# Reading a minibinder interface on an AraC family ligand binding domain, one mutant at a time

The target is an AraC family ligand binding domain-containing protein from unclassified Citrobacter; the sequence may be just one domain of it.

Target: MRILRDSDFFLSEQHALCLFSMNHQLMEDVHGHDFDEIVIVRNGSGFHIINDAVRFICQGDFFLVTTNDTHSYISTNNLSVINVLVRKVRNFHFLQSIDTLAGLMLRKTSSAE

Starting binder, 64 residues: MRELRVIGSETVDLEYDDSLEKIADLALAAEGPIDIRIEEVRDEDGRLLYRLDIHFLDAEPPPV

Backbone model:
């Protein structure tokens, strides 16, 4: 089982957030990572498996994958997500609620032309 | 730590709610990854602001 490393994603040890969009089918291999990840489903659908629990996901959903979790995506259909990667400890007090950030992103996605 | 190429940067000092708005706007507009360093700073009146050091990267992100 593969563990993704923050050194492959973050510019430096002082960078706390990494933001990017993915517009294609994501990782089918079960994996974890040494950073937290907020996923906001922008469009499309699929199934998300986290710690062996299967959940259908679609536009409007968001979820957290912590350093204690493993996950994968299967049976995706044009799944487009925004990934917000967070260093394990340094920014959790800044992000007082992931619901607030995810809600802003989803609201803006709905308003976009 | 992977070598990443910075193709642009921006630094702004914002109140908390404006910082979240900025981060959301960046995430929706970005074509490549964006890395952000966040610091607490105080203005002349002692008001808490968040300094966002924003780096735009040209590398495609690995699958996650």
């Amino acid at each position: 089982m593969r563990i993704l490393r923050d050194s492959d994603f973050f510019l430096s040890e002082q960078h706390a957030l990494c933001l990017f969009s993915m517009n294609h089918q994501l990782m089918e291999d079960v994996h974890g990572h040494d950073f937290d990840e907020i996923v906001i489903v922008r469009n499309g659908s699929g199934f998300h498996i986290i710690n062996d629990a299967v959940r259908f996901i679609c536009q409007g959903d968001f979820f957290l994958v912590t350093t204690n979790d493993t996950h994968s995506y299967i049976s995706t259909n044009n799944l487009s997500v925004i990934n917000v990667l967070v260093r394990k400890v340094r920014n959790f007090h800044f992000l007082q609620s992931i619901d607030t950030l995810a809600g802003l992103m989803l609201r803006k996605t709905s308003s976009a032309e | 730590m992977r070598e990443l190429r910075v193709i642009g940067s921006e630094t702004v000092d914002l109140e908390y709610d404006d910082s979240l708005e900025k981060i959301a706007d960046l995430a929706l507009a970005a074509e490549g990854p964006i890395d952000i360093r966040i610091e607490e700073v105080r203005d002349e009146d002692g008001r808490l602001l968040y300094r966002l050091d924003i780096h735009f990267l040209d590398a495609e992100p690995p699958p996650v």

Every structure and every outcome below is a model's prediction; nothing here is measured in a lab.

## The N-terminal loop, strand 2 and the start of helix 1

The first mutant is L4S/E40P, and the starting design is its parent. L4, in the binder's N-terminal loop, packs against the target's F10 and L11; E40, in strand 2, has no steady target contact. Following L4S/E40P, the modelled complex shows essentially unchanged binding. S4 and P40 both lack steady target contacts, while M1 picks up a backbone hydrogen bond with the target's S7. That new contact may offset the lost greasy one, but the pairing hides what each substitution does. The parent stays.

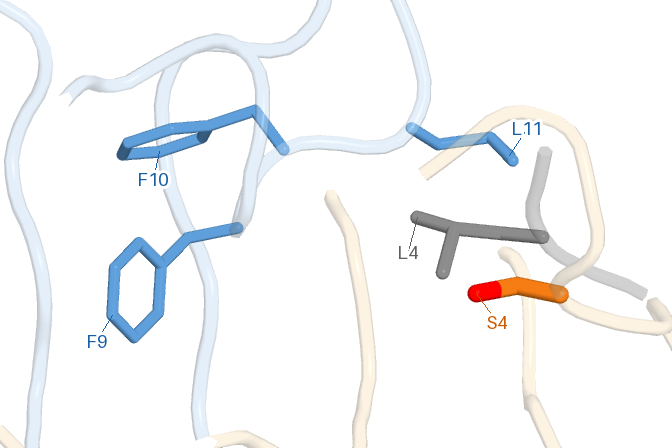
Close-up of L4S, with the old side chain gray, the new one orange and the target's F9, F10 and L11 blue. Here and below, any dashes link polar atoms that lie close in one sampled model; the discussion ignores those that don't recur across predictions.

Next is R2V/I36M. R2 lies in the same loop, against the target's D8. I36 sits in strand 2, where its backbone pairs with the target's A16 and L17 and its side chain packs on L19. Under R2V/I36M, the interface is predicted to become neither stronger nor weaker. V2 still touches D8, the backbone pairing survives, and M36 leans on L17 instead of L19. One flexible greasy side chain probably stands in for another here. The parent is kept.

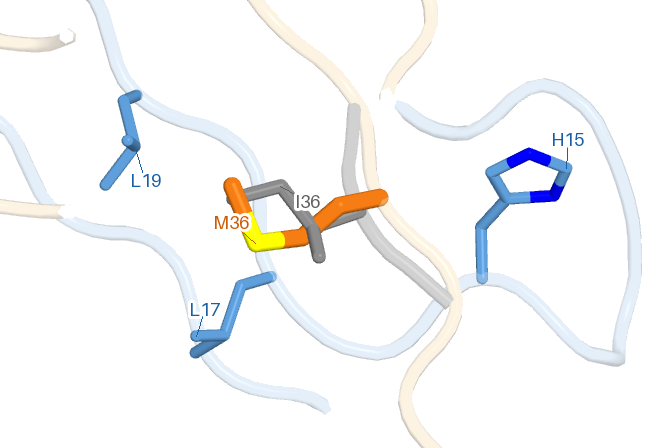
Close-up of I36M, with the target's H15, L17 and L19.

R2H/Y16F returns to the loop and adds helix 1. R2 touches D8 as before; Y16 packs on the target's F94 and Q96 and hydrogen-bonds to their backbone. Comment attached to R2H/Y16F: it seems not to matter for predicted binding. H2 loses its steady contact, and F16 gives up the hydrogen bonds but still packs on F94, now with S97. Keeping the aromatic ring is probably what limits the damage. Neither substitution is carried forward.

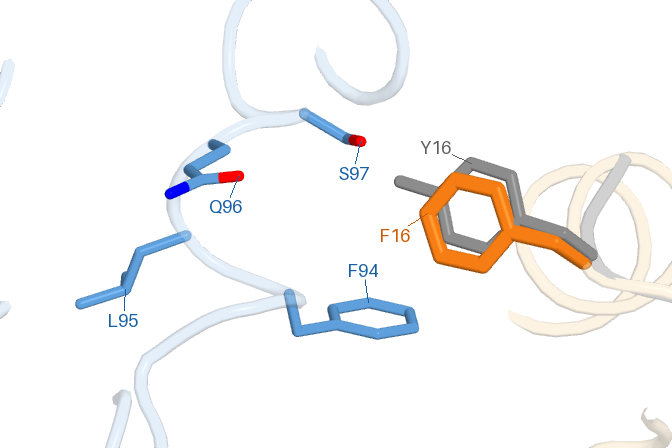
Close-up of Y16F, with the target's F94, L95, Q96 and S97.

## The charged edge of helix 1 and the middle of strand 2

D25Q is a single substitution on helix 1, where D25 forms a salt bridge with the target's K108. With D25Q applied, binding is presumably maintained, according to the model. Q25 still packs on K108 without the salt bridge, though the neighbouring E21 loses its packing there. This charge pair, near the edge of the contact, seems to contribute little by itself. The parent remains unchanged.

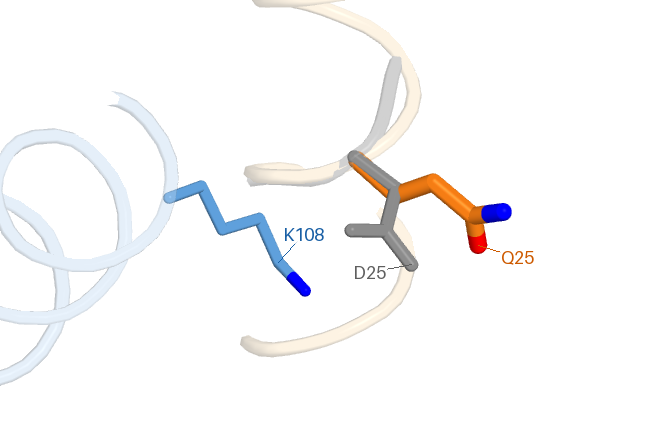
Close-up of D25Q, with the target's K108.

D35N changes a strand 2 residue that packs on the target's F10, L11, H15 and C18 and hydrogen-bonds to the backbone of L11. Within the binder, the D35N change increases its predicted affinity for the target. N35 hydrogen-bonds to the backbone of both F9 and L11, and L4 now also reaches D8 and F9. A likely reason is that asparagine stays polar without bringing a negative charge into the contact. N35 is carried forward in the new parent.

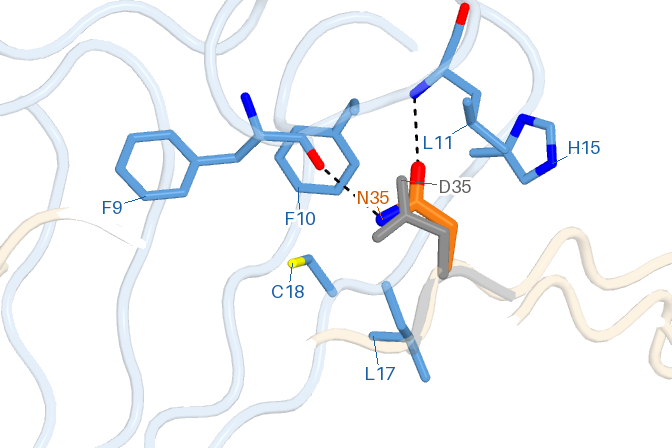
Close-up of D35N, with the target's F9, F10, L11, H15, L17 and C18.

Y16F/I23R goes back to helix 1. In this parent, Y16 packs on F94 and hydrogen-bonds to its backbone, while I23 packs on the target's L19, F94 and L101. Predicted affinity for the Y16F/I23R variant goes down, and by a lot. F16 makes only a glancing contact with S97, R23 has no steady partner, and S19 and L20 also lose F94. A charged arginine is a poor match for that greasy patch, though this mutant alone can't separate the two substitutions. The parent stays.

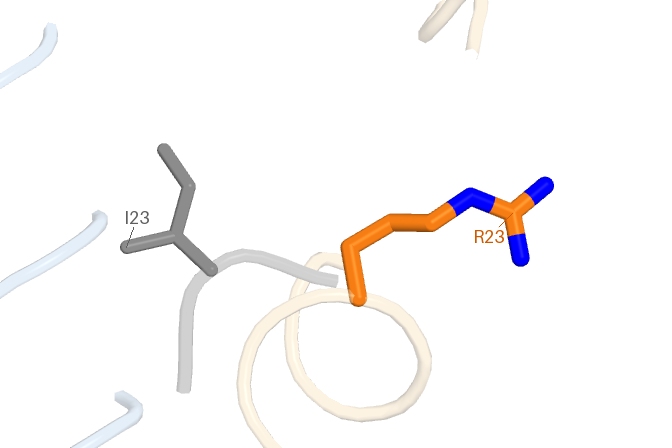
Close-up of I23R with the old binder laid onto the new pose; no target residue is close enough to be drawn.

I23R then appears alone, replacing the same isoleucine against L19, F94 and L101. Following I23R, the binder–target complex shows severely impaired binding in the prediction. R23 does hydrogen-bond to the backbone of F94 and still packs on F94 and L101, but L19 is gone, and Y16 and S19 both lose F94. So this substitution is enough to do harm by itself, presumably because it puts a charge where a greasy side chain fits. I23 is retained.

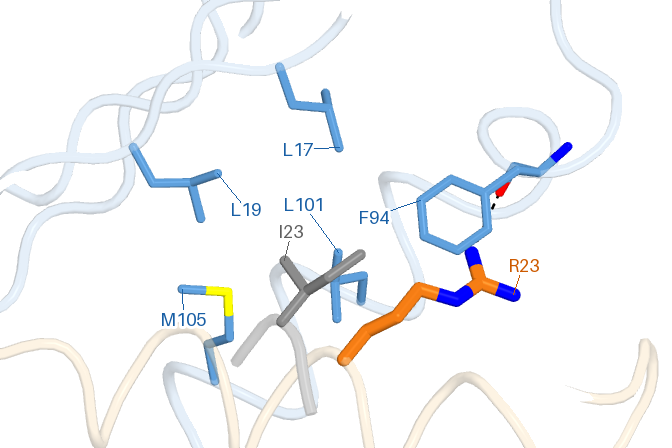
Close-up of I23R on its own, with the target's L17, L19, F94, L101 and M105.

## Across helix 1 and back to strand 2

E21L removes another helix 1 acid, one that packs on K108 and forms a salt bridge with it. Under E21L, the interface is predicted to become neither stronger nor weaker. L21 packs on the target's L104 instead, and A24 joins it there. The greasy contact plausibly makes up for the lost charge pair. The parent keeps E21.

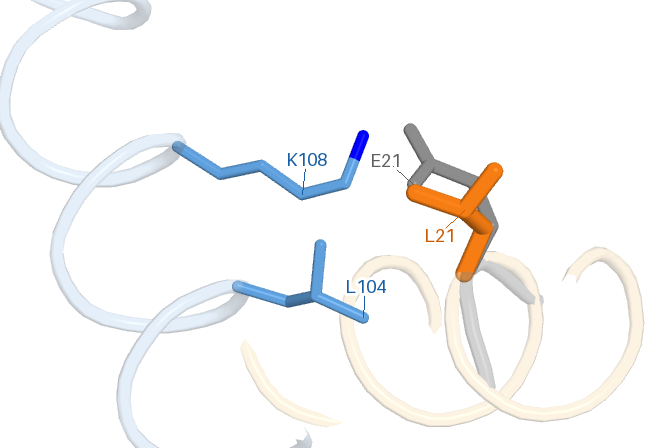
Close-up of E21L, with the target's L104 and K108.

Y16D/N35Q hits two positions already seen. Y16 still sits on F94 with its hydrogen bond to the backbone, and N35 packs on F10, L11 and H15 while hydrogen-bonding to the backbone of F9 and L11. Comment attached to Y16D/N35Q: it seems to hurt predicted binding badly. D16 has no steady target contact, whereas Q35 keeps its hydrogen bonds and adds C18, although L4 loses D8, F9 and F10. Swapping an aromatic ring for a charge is the likelier problem, but the pair leaves that unproven. Both substitutions are dropped.

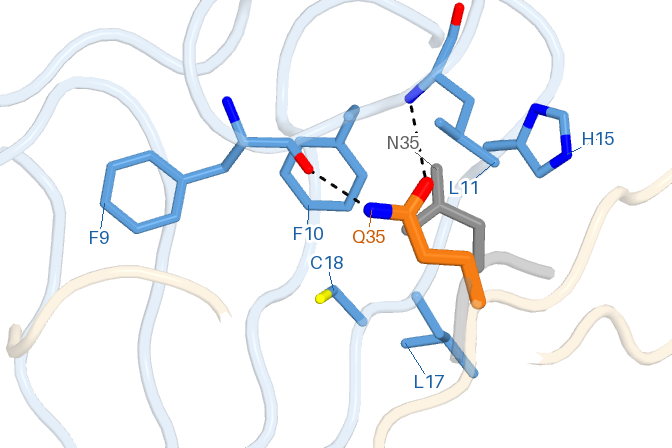
Close-up of N35Q, with the target's F9, F10, L11, H15, L17 and C18.

D25T offers a second look at the acid that salt-bridges K108. With D25T applied, binding to the target is presumably maintained, again as a prediction. T25 hydrogen-bonds to K108, A24 gains L104 and L28 gains M105, while I23 loses L101. As with glutamine, an uncharged polar side chain seems to be tolerated here. The parent stays as it is.

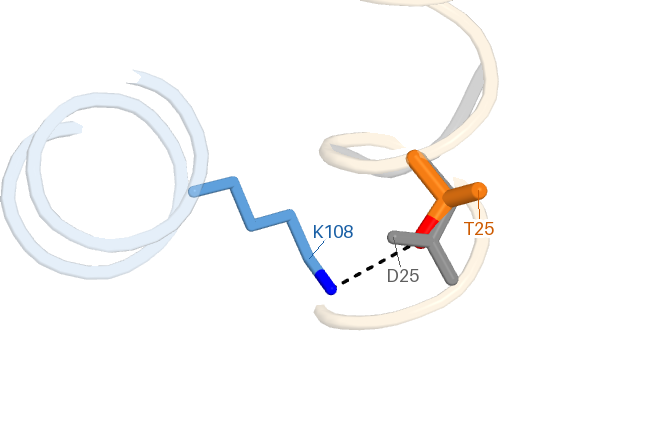
Close-up of D25T, with the target's K108.

L20R/I36Y pairs the helix with the strand. L20 packs on the target's F94 and T100; I36 packs on L19 and pairs through its backbone with A16 and L17. Within the binder, the L20R/I36Y change decreases its predicted affinity for the target. R20 keeps T100 but loses F94, while Y36 keeps the backbone pairing and touches both L17 and L19. D25 and A27 also lose contacts with K108 and M105. The charge at position 20 is a reasonable suspect, not an isolated cause. Neither substitution is kept.

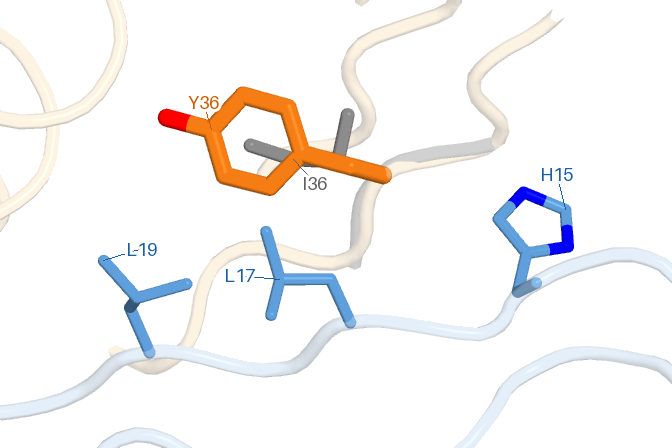
Close-up of I36Y, with the target's H15, L17 and L19.

## Strand 2 and the C-terminal tail

R37G strips the side chain from a strand 2 residue that packs on the target's Q14 and H15. Predicted affinity for the R37G variant stays about the same. G37 only grazes Q14, H15 and A16. The arginine's packing is apparently worth little, perhaps because it rests on polar neighbours without a hydrogen bond or salt bridge. The parent keeps R37.

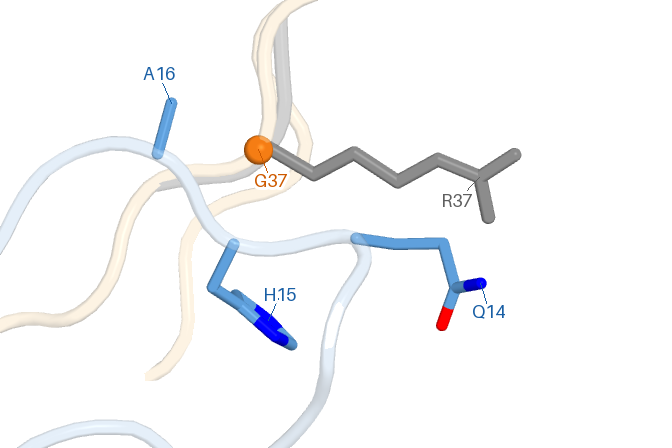
Close-up of R37G, with the target's Q14, H15 and A16.

L20Y/V64M joins helix 1 to the very last residue. L20 packs on F94 and T100; V64 packs on the target's L4, F9, F20 and E37, with a backbone hydrogen bond to Q25. Following L20Y/V64M, the modelled complex shows unchanged binding. Y20 hydrogen-bonds to the backbone of F94 and Q96 and also reaches L95, L101 and L104. M64 adds F35 and L85, and its backbone hydrogen bonds move to H31 and H71. More contact does not mean a better prediction here, and the contacts don't say why. The parent stands.

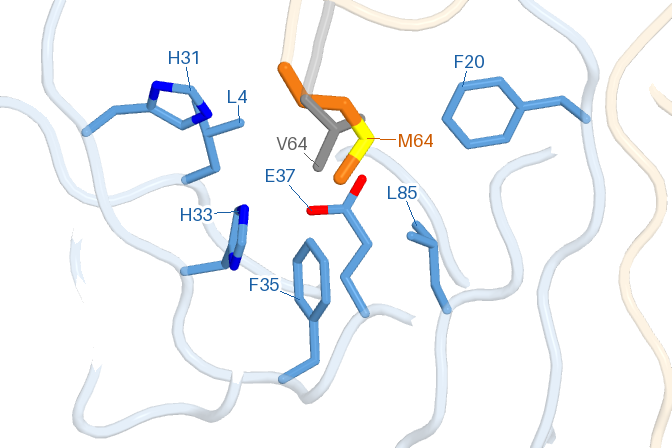
Close-up of V64M, with the target's L4, F20, H31, H33, F35, E37 and L85.

I38L is a small reshaping in strand 2, where I38 packs on the target's L17, F92 and F94. Under I38L, the interface is expected to become neither stronger nor weaker. L38 touches the same three residues, as you might expect from two greasy side chains of equal size. I38 remains in the parent.

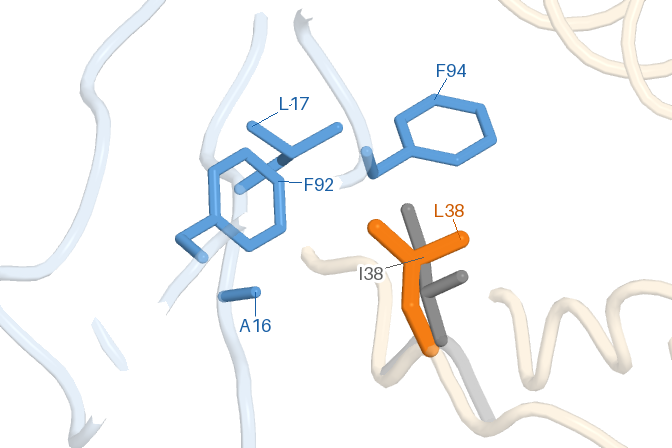
Close-up of I38L, with the target's A16, L17, F92 and F94.

## The two termini and the end of helix 1

M1G trims the first residue, which merely brushes the target's D8. Comment attached to M1G: it seems to help predicted binding. G1 just grazes S7 and D8, so the contacts don't really explain the gain. Glycine is smaller and more flexible, which may suit this end, but that is a guess. G1 joins N35 in the new parent.

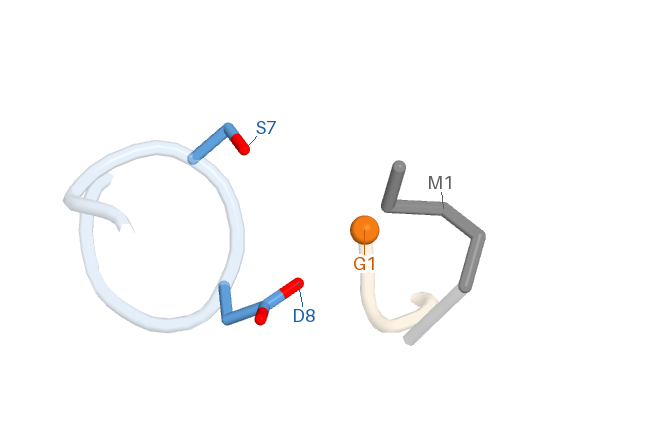
Close-up of M1G, with the target's S7 and D8.

L28V/P62I combines helix 1 with the C-terminal tail. L28 packs on the target's R42, I82 and K108; P62 packs on F9. With L28V/P62I applied, binding is presumably enhanced, in the model's view. V28 packs on M105 and K108 and gains a backbone hydrogen bond to R42. I62 stays on F9, and the adjacent P61 now reaches M22. Both new side chains are greasy and suit those surroundings, but how the gain divides between them is unknown. Both are carried forward.

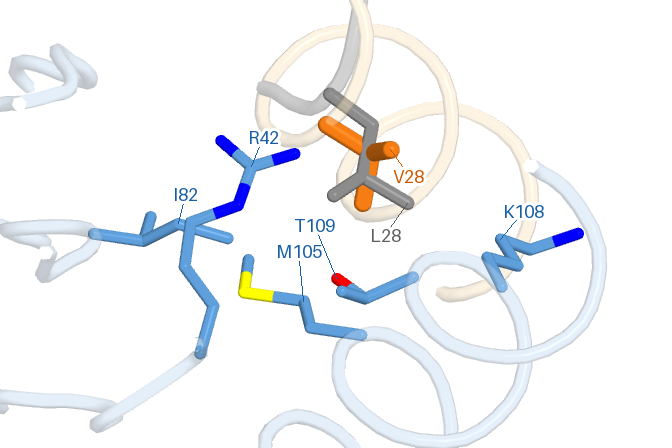
Close-up of L28V, with the target's R42, I82, M105, K108 and T109.

## The loop before strand 2, the strand and the last residue

G32V adds a side chain in the loop before strand 2, where G32 only grazes the target's L19. Within the binder, the G32V change does not appreciably alter its predicted affinity for the target. V32 still only grazes L19, although I34 now packs there. A side chain that finds no real partner probably has little to offer. G32 is kept.

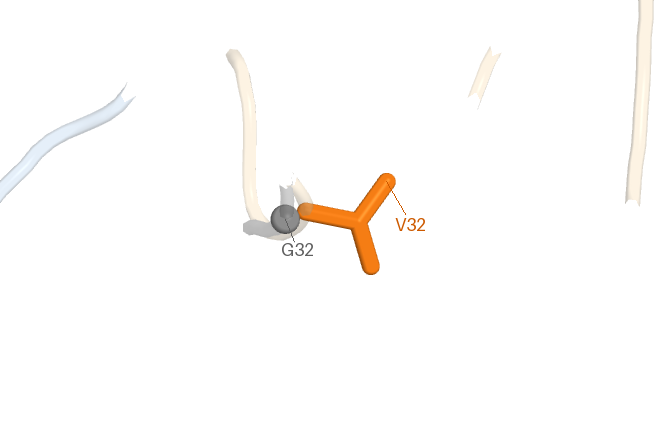
Close-up of G32V; no target residue is close enough to be drawn.

I38L comes up again, this time in the updated parent, with I38 still on L17, F92 and F94. Predicted affinity for the I38L variant stays about the same. L38 keeps all three contacts, so the earlier reading holds: either greasy shape seems to serve. The parent is unchanged.

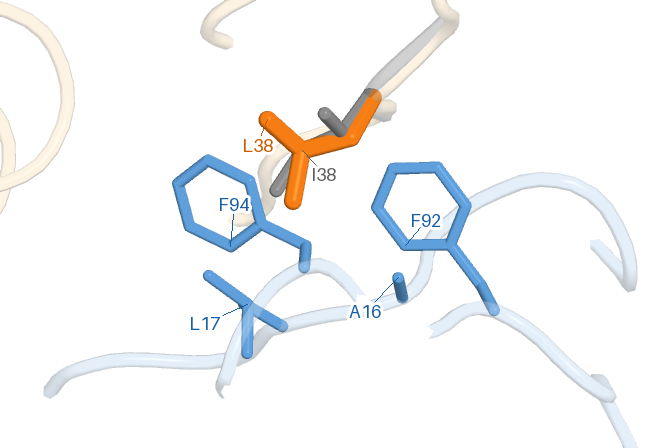
Close-up of I38L in the updated parent, with the target's A16, L17, F92 and F94.

V64T makes the last residue more polar. V64 packs on L4, F9, F20 and E37, with its backbone hydrogen-bonded to Q25. Following V64T, the complex shows unchanged binding in the prediction. T64 keeps L4 and F9, loses its packing on F20, and gains hydrogen bonds to E37 and N83, while its backbone now bonds to H31, H33 and H71. New polar contacts may balance the lost greasy ones. The parent keeps V64.

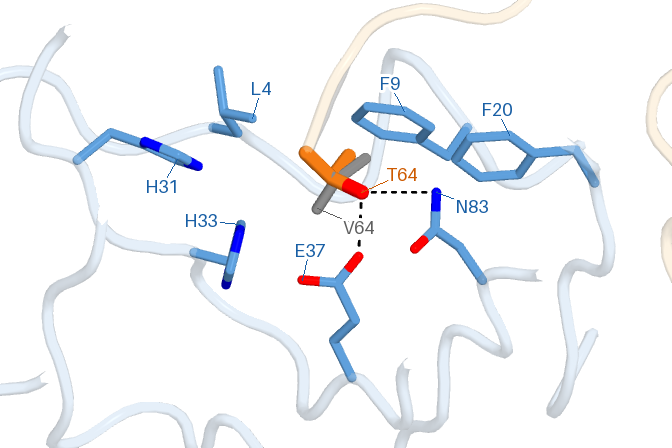
Close-up of V64T, with the target's L4, F9, F20, H31, H33, E37 and N83.

## The final design and what this target wants

The overall best is therefore the parent carrying M1G/L28V/D35N/P62I, predicted to be far better than the starting design.

Final binder: GRELRVIGSETVDLEYDDSLEKIADLAVAAEGPINIRIEEVRDEDGRLLYRLDIHFLDAEPIPV

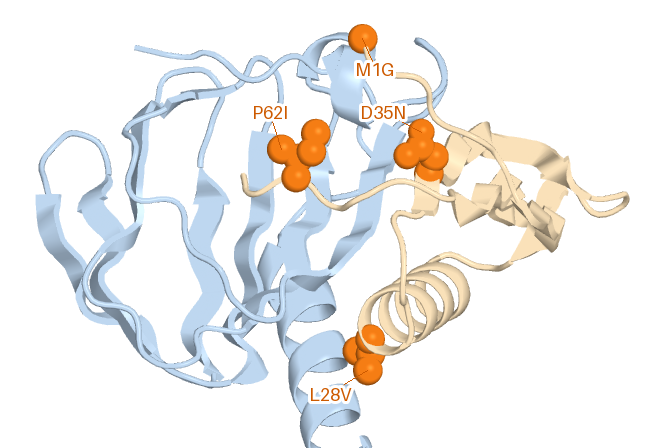
The whole final complex, with the target pale blue, the binder pale orange and the side chains that differ from the start shown as orange spheres.

The predictions favor a greasy helix 1 face against the target's L19, F94 and L101. Position 23 is the clearest case: isoleucine fits, and arginine alone costs a great deal. Position 16 appears to want an aromatic ring on F94. Phenylalanine passes in one pairing, and both poor results there come with a second substitution. Position 20 accepts tyrosine, while arginine is suspect but never tested alone.

In strand 2, position 35 favors a neutral, polar asparagine that hydrogen-bonds to the backbone of the target's F9 and L11. Glutamine keeps those bonds, but its own effect stays hidden behind Y16D. Position 38 needs only a greasy side chain, and position 36 tolerates methionine while its backbone pairs with A16 and L17.

The acids facing K108 look replaceable one at a time; losing both is untested. The tail tolerates varied side chains at position 64, and valine at 28 with isoleucine at 62 is favored as a pair. Above all, the predictions advise against placing a charge in the greasy patch around F94.